# Designing a minibinder against a Pseudonocardia YbaB/EbfC protein

A lone tryptophan marks this site on a YbaB/EbfC DNA-binding family protein from Pseudonocardia. It sits on a strand, near an exposed sheet edge and an alanine-rich helix. The starting design, a 93-residue minibinder, paired a strand with that edge and laid its sheet against the helix. Nothing was tested at the bench: all structures and effects on binding are computed predictions.

Target sequence, possibly one domain of the protein: MPAPDVPGTPDGTVERAARKPRARRRAEHPGPLTVNLTSTVEGEWTVEVLAGTRKIVTPTPVPATDVAAVSRSLPPAVAEAMMSALAEARRQQEERVAHLRAELDAAQRTLEQFRVD

Starting binder: SEKVERTIEETKRRLLGKVPIDSNSVILIIGPPQIDPKTGDLIVLLIILIMTREGGKVPVVVFIVVLRFDPNGNLLEEEVEEPYYEYNEEDFQ

Predicted complex (target, then binder):
Amino acid sequence: MPAPDVPGTPDGTVERAARKPRARRRAEHPGPLTVNLTSTVEGEWTVEVLAGTRKIVTPTPVPATDVAAVSRSLPPAVAEAMMSALAEARRQQEERVAHLRAELDAAQRTLEQFRVD
Amino acid sequence: SEKVERTIEETKRRLLGKVPIDSNSVILIIGPPQIDPKTGDLIVLLIILIMTREGGKVPVVVFIVVLRFDPNGNLLEEEVEEPYYEYNEEDFQ
């Protein structure tokens, strides 16, 4: 008995996940907090928060201006990447609006030509 | 699309696995997807900030990732900036 290393004791596994005591009600070890901050193509943001795998904040809209403000408090490389992405998203949306306006104008001019004798 | 979401999740798992951390807080940011007008490619910014506690410090590990997908959702390119670290080697044991 003194010599054997006993990998895989038969009465149980060494990694009994349940051996982590949950007796601590305050959850000093609550598992990782995950903050998911996600944007759509239109620049609409949502935030979700999980404790481990449990969702404690459901997907909730957050204003892009708040995202921009928070981004400025992050490490400089992150802040720069975020502000660049936000600016590009705005530019692309503005371009889409301009395109749709041009299409509308063209359609209206075509319609007017049907009225001209 | 489903392929894009799968690739993003796979990338998140791979990068999080490089950090030997027991108790972490993670901030995952997916920036606005951008469409390259010349190709129709989808460009996604993924930022992962990992808050760790080592040796009484709370270090930050940062991954900034730019993923490019073709219009069908196939990954064309992945650019990962050098990880940004707020701690030194001796805090990591």
């Amino acid at each position: 008995m003194p010599a054997p290393d006993v990998p895989g004791t038969p009465d149980g596994t060494v990694e009994r996940a349940a051996r982590k005591p949950r007796a601590r009600r305050r959850a000093e070890h609550p598992g990782p907090l995950t903050v998911n901050l996600t944007s759509t193509v239109e620049g609409e943001w949502t935030v979700e928060v999980l404790a481990g795998t449990r969702k404690i904040v459901t997907p909730t809209p957050v204003p892009a201006t708040d995202v921009a403000a928070v981004s400025r408090s992050l490490p400089p490389a992150v802040a720069e990447a975020m502000m660049s992405a936000l600016a590009e998203a705005r530019r692309q949306q503005e371009e889409r609006v301009a395109h749709l306006r041009a299409e509308l104008d063209a359609a209206q001019r075509t319609l007017e030509q049907f009225r001209v004798d | 699309s489903e392929k894009v979401e799968r690739t993003i999740e796979e990338t998140k798992r791979r990068l999080l696995g490089k950090v030997p951390i027991d108790s972490n807080s993670v901030i995952l940011i997916i920036g606005p997807p951008q469409i390259d007008p010349k190709t129709g490619d989808l460009i996604v910014l993924l930022i992962i900030l990992i808050m760790t506690r080592e040796g009484g410090k709370v270090p930050v590990v940062v991954f900034i990732v730019v993923l490019r997908f073709d219009p069908n959702g196939n990954l064309l390119e992945e650019e990962v900036e050098e990880p940004y670290y707020e701690y030194n080697e001796e805090d990591f044991q």

Every mutation was in the binder, and each round built on the best design so far.

## Round 1: P32→Y

Binder P32, on the pairing strand, rested against target S39, W45 and A89. Tyrosine there was predicted to boost binding and was kept. It retained W45 and reached M82, A85 and L86 on the target helix, so the larger ring probably filled this hydrophobic pocket better. The strand pairing also shifted, with binder S25 now bonding to target L33 and binder V26 letting go.

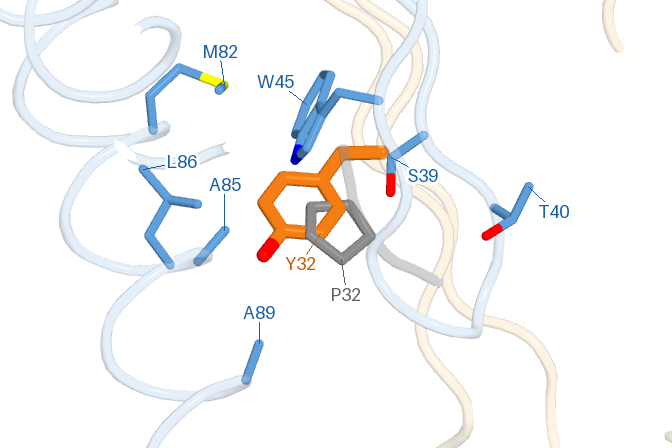
P32→Y near target W45, M82, A85 and L86, with the old side chain gray, the new one orange and target residues blue. The close-ups each come from a single predicted structure, whose polar contacts are dashed; only those that persist from model to model count as bonds in the text.

## Round 2: S23→E

Binder S23 lay in a loop against target G31. Glutamate left predicted binding essentially unchanged and was not adopted. It touched the same glycine, apparently finding no use for its charge.

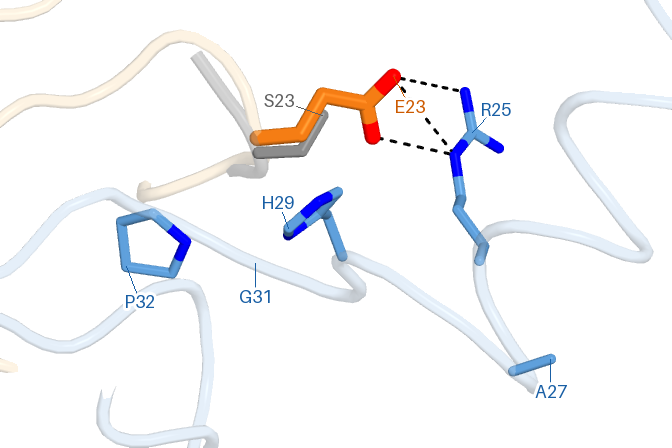
S23→E near target H29, G31 and P32.

## Round 3: Q34→E + I47→N + Y85→K

Binder Q34 hydrogen-bonded to the backbone of target A85, I47 touched target V78 and M82, and Y85 lay against target P75, P76 and A77. The trio came out far behind in the prediction. E34 put a negative charge near target E88, N47 only grazed the helix, and K85 had no stable partner. Charge repulsion and lost hydrophobic contact could both have contributed.

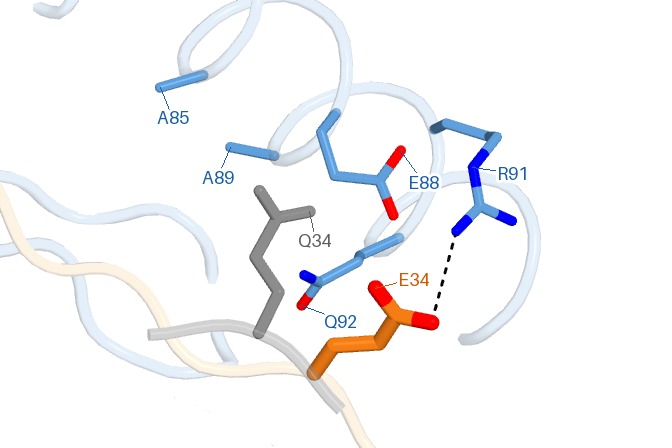
Q34→E near target A85, E88 and Q92.

## Round 4: S23→D + Y32→P + L49→M

Binder S23 touched target G31, Y32 filled the pocket by target W45, and L49 met target P75 and V78. Together the mutations were predicted to diminish binding sharply. D23 bonded to target H29 and M49 added target L74, but P32 gave up target M82, A85 and L86. The binder shifted, returning toward its original strand pairing. Given round 1, losing the ring was the likeliest cause.

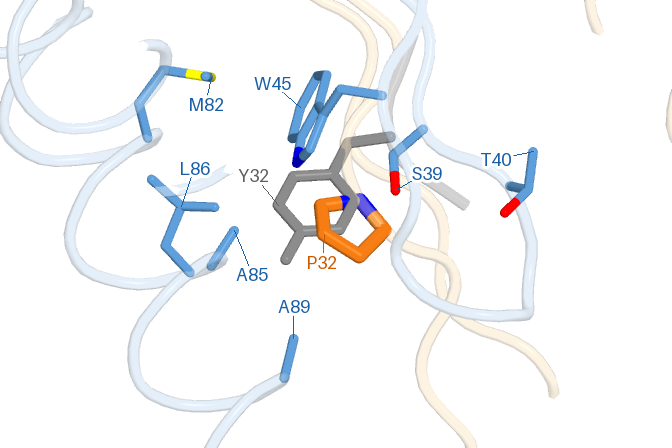
Y32→P near target S39, W45, M82 and L86.

## Round 5: Q34→H + L45→H + I47→V

All three binder residues faced the target helix: Q34 at A85 and A89, L45 at A81 and M82, and I47 at V78 and M82. This combination was predicted to be harmful. H34 traded its backbone bond for contact with target Q92, H45 lost its hold, and the shorter V47 scarcely reached target V78. The sheet probably fitted the helix more loosely.

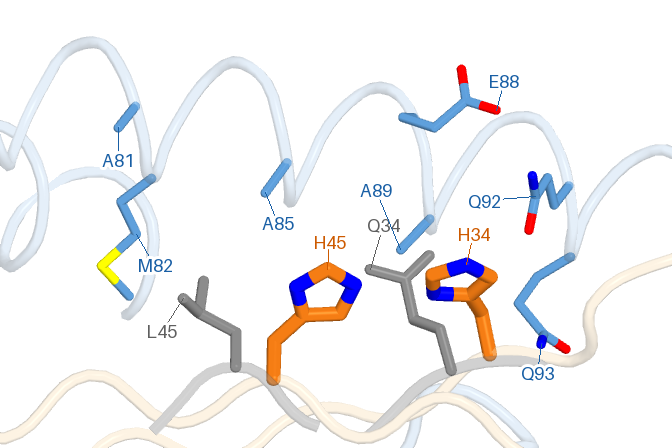
Q34→H and L45→H near target A81, M82, A85 and Q92.

## Round 6: S23→E + G31→I + Y32→F

Binder S23 touched target G31, the binder's own G31 made backbone bonds to target L37 and S39, and Y32 occupied the pocket. The set came out ahead in the prediction and became the best design so far. E23 added target P30, I31 kept the backbone bonds while covering target T38, and F32 added target A89. Nearby, binder Q34 and I35 gained hydrogen bonds to the helix. Since S23→E alone had been neutral, the strand mutations were the likelier contributors, though neither was isolated.

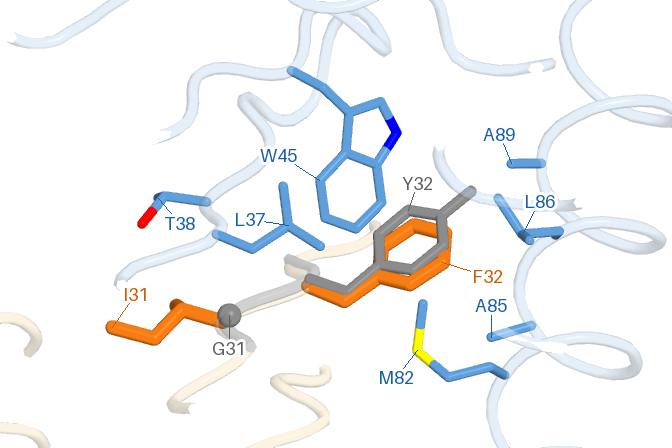
Y32→F and G31→I near target T38, W45, M82 and A89.

## Round 7: I64→Y

Binder I64, on the third strand, sat against target A77 and V78. Tyrosine was predicted to diminish binding. It kept only V78, and binder L45, P83 and Y85 also lost helix contacts, suggesting that the bulky ring disturbed a close fit.

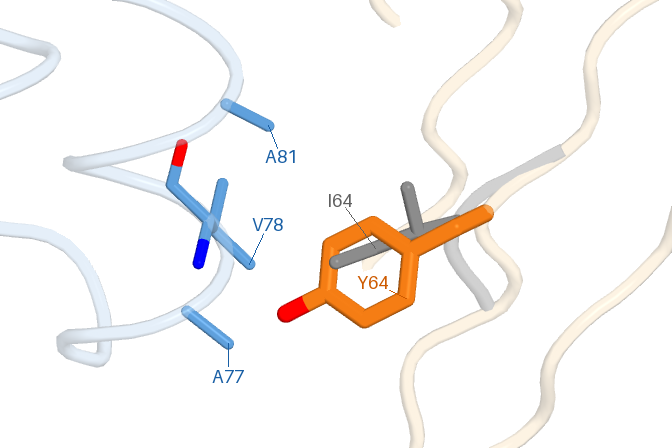
I64→Y near target A77, V78 and A81.

## Round 8: I21→M + L28→K + I31→L

Binder I21 touched target P32, L28 nestled against target V35 and L74, and I31 covered target T38. The prediction put this variant far behind. L31 preserved its contacts, but M21 came loose and K28 hardly met its neighbours. A charge in that hydrophobic spot was a plausible culprit, although it was not tried alone.

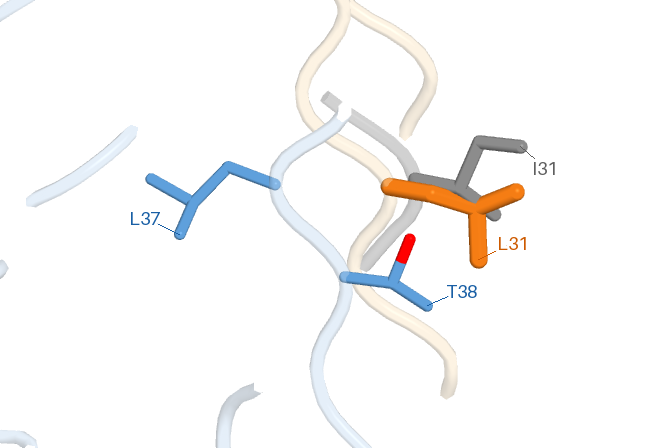
I31→L near target L37 and T38.

## Round 9: E23→P + Q34→N + P59→K

Binder E23 touched target P30 and G31, Q34 bonded to the backbone of target A85 and A89, and P59 had no lasting contact. The mutations were predicted to be harmless, without a gain worth keeping. P23 still met target G31, K59 stayed clear, and the shorter N34 only brushed the helix. Glutamine's hydrogen bonds thus appeared dispensable.

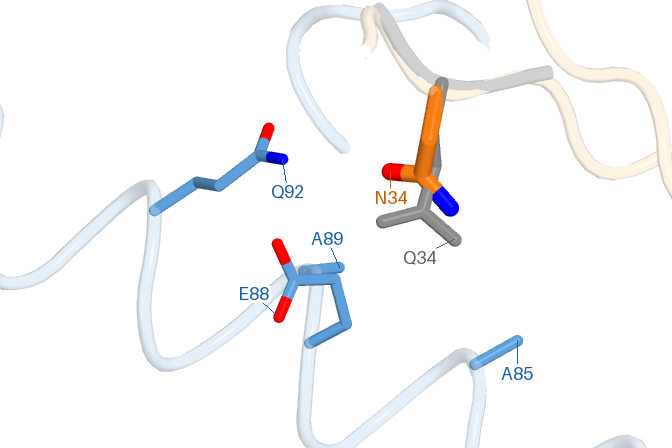
Q34→N near target A85, A89 and Q92.

## Round 10: L45→R + I64→V + Y85→H

Binder L45 touched target A81, I64 met target A77 and V78, and Y85 covered target P75 and P76 while bonding to the A77 backbone. This design came out behind in the prediction. R45 moved to target A85, while V64 and H85 both lost steady contact. Smaller side chains probably left the start of the helix poorly covered.

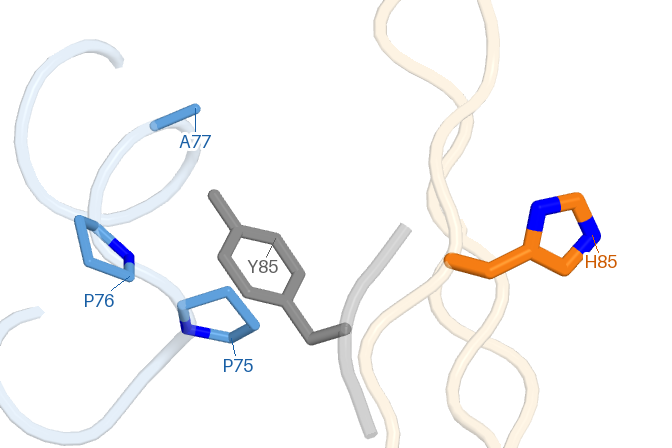
Y85→H near target P75, P76 and A77.

## Round 11: V26→L + I27→E + L45→P

Binder V26 grazed target L33, I27 paired with the target strand and touched its P32 and T34, and L45 met target A81. The changes were predicted to be harmful. L26 made firmer contact and E27 added a hydrogen bond to target T34, but P45 lost the helix and binder F32 slipped off target L86 and A89. Proline lacks a backbone NH and may have distorted the binder's sheet.

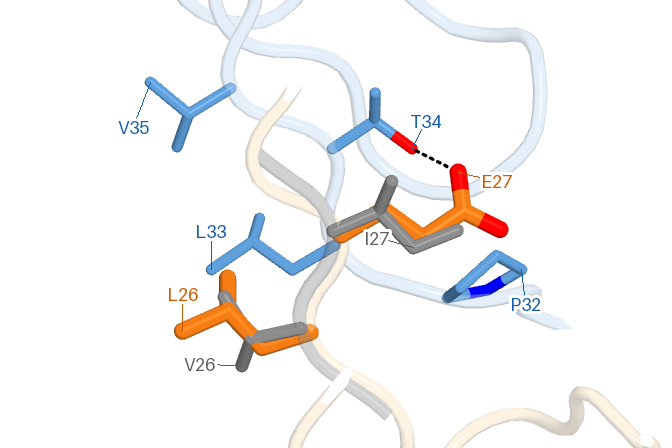
I27→E and V26→L near target P32, L33, T34 and V35.

## Round 12: E23→Q

Binder E23 rested on target P30 and G31. Removing its charge made no real difference to predicted binding, so glutamate stayed. Q23 touched only G31, again suggesting an undemanding loop position.

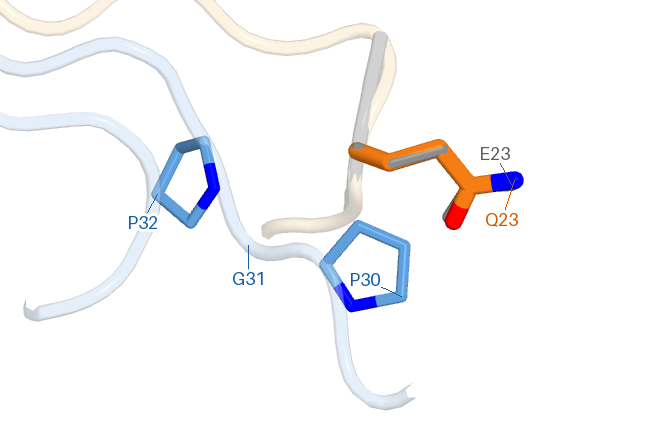
E23→Q near target P30, G31 and P32.

## Round 13: I31→T

Binder I31 bonded to the backbone of target L37 and S39 and covered T38. Threonine came out level in the prediction and was not adopted. It preserved all those contacts, probably because it too is beta-branched and suits a strand.

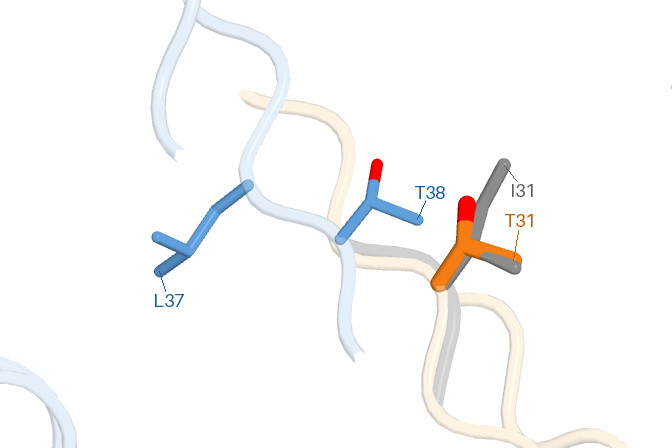
I31→T near target L37 and T38.

## Round 14: E23→K + F32→H + Q34→N

Binder E23 touched target P30 and G31, F32 spanned target W45, M82, A85, L86 and A89, and Q34 bonded to the helix backbone. The combination was predicted to be harmless but no better, and was set aside. K23 kept its contacts and N34 skimmed the surface. H32 lost the helix but stayed on target W45 and hydrogen-bonded to target S39, which may have compensated.

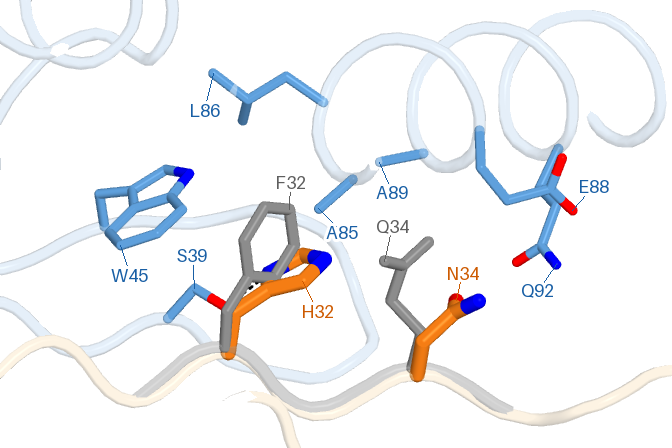
F32→H and Q34→N near target S39, W45, E88 and Q92.

## Round 15: L28→D + F32→W + P83→V

Binder L28 lay against target V35 and L74, F32 filled the pocket, and P83 touched target A77. These mutations were predicted to diminish binding severely. No reliable binding arrangement emerged, so contacts could not explain the result. A charge at 28 and an oversized ring at 32 were both possible causes.

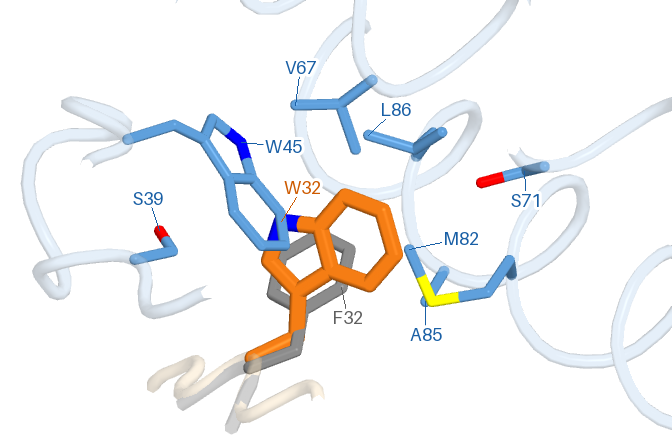
F32→W, laid onto the earlier design's pose, near target W45, M82 and L86.

## Round 16: D22→K + E23→R + Y85→F

Binder D22 brushed target G31 and P32, E23 touched target P30 and G31, and Y85 met target P75, P76 and A77. Predicted binding held steady, and the mutations were not kept. K22 remained peripheral, while R23 bonded to the backbone of target P30. F85 lost the hydrogen bond to A77 but still covered both prolines, suggesting that the ring mattered more than its hydroxyl.

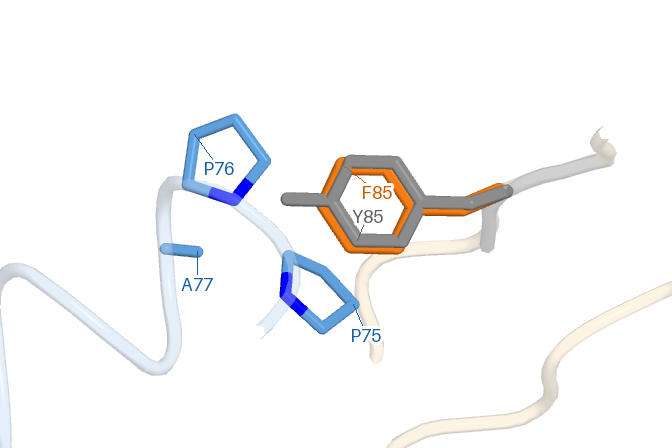
Y85→F near target P75, P76 and A77.

## Round 17: L45→Y

Binder L45 rested on target A81. Tyrosine was predicted to be harmful. It moved to target A85, while binder Q34 lost its bond to target A89 and binder V62 left target V78. The ring probably fitted poorly between sheet and helix.

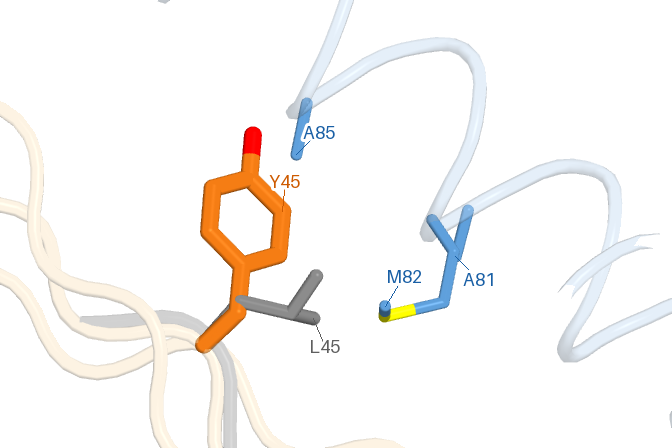
L45→Y near target A81, M82 and A85.

## The resulting design

The best design overall came from round 6 and carried S23→E + G31→I + P32→F relative to the start. It came out far ahead of the starting binder in the prediction, with a confidently modelled interface.

Final binder: SEKVERTIEETKRRLLGKVPIDENSVILIIIFPQIDPKTGDLIVLLIILIMTREGGKVPVVVFIVVLRFDPNGNLLEEEVEEPYYEYNEEDFQ

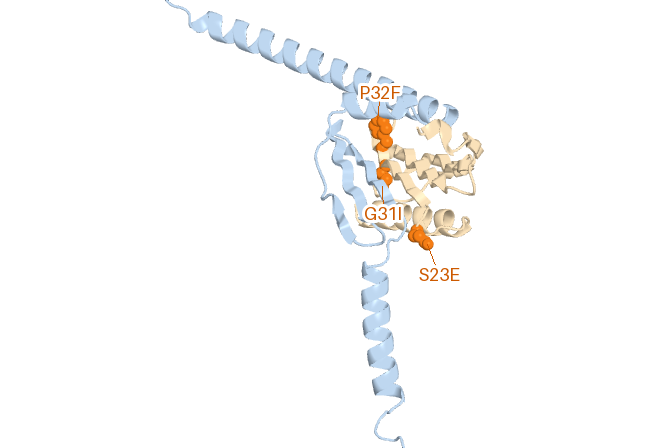
The final complex, with the target pale blue, the binder pale orange and side chains that differ from the start as orange spheres.

## What this target wants

The predictions favored a binder strand, residues 25 to 31, paired with the target edge from L33 to S39, followed by an aromatic ring at binder 32 against target W45. Phenylalanine and tyrosine also reached the helix. Histidine was tolerated in one combination, whereas proline fared worse and tryptophan appeared only in a design that fell far behind.

They also favored medium-sized aliphatic side chains on the binder: leucine at 28 against target V35 and L74, and leucine at 45 and isoleucine at 47 and 64 against the helix. Tyrosine or phenylalanine at binder 85 suited target P75 and P76. Binder 23 accepted varied side chains, 31 took isoleucine or threonine, and 34 took glutamine or asparagine.

The clearest things to avoid, by these predictions, were tyrosine at binder 45 or 64 and proline at 32. Charges at binder 28, glutamate at 34 near target E88, and smaller or more polar residues at 47, 64 and 85 also looked unfavorable, though that evidence came only from combined mutations.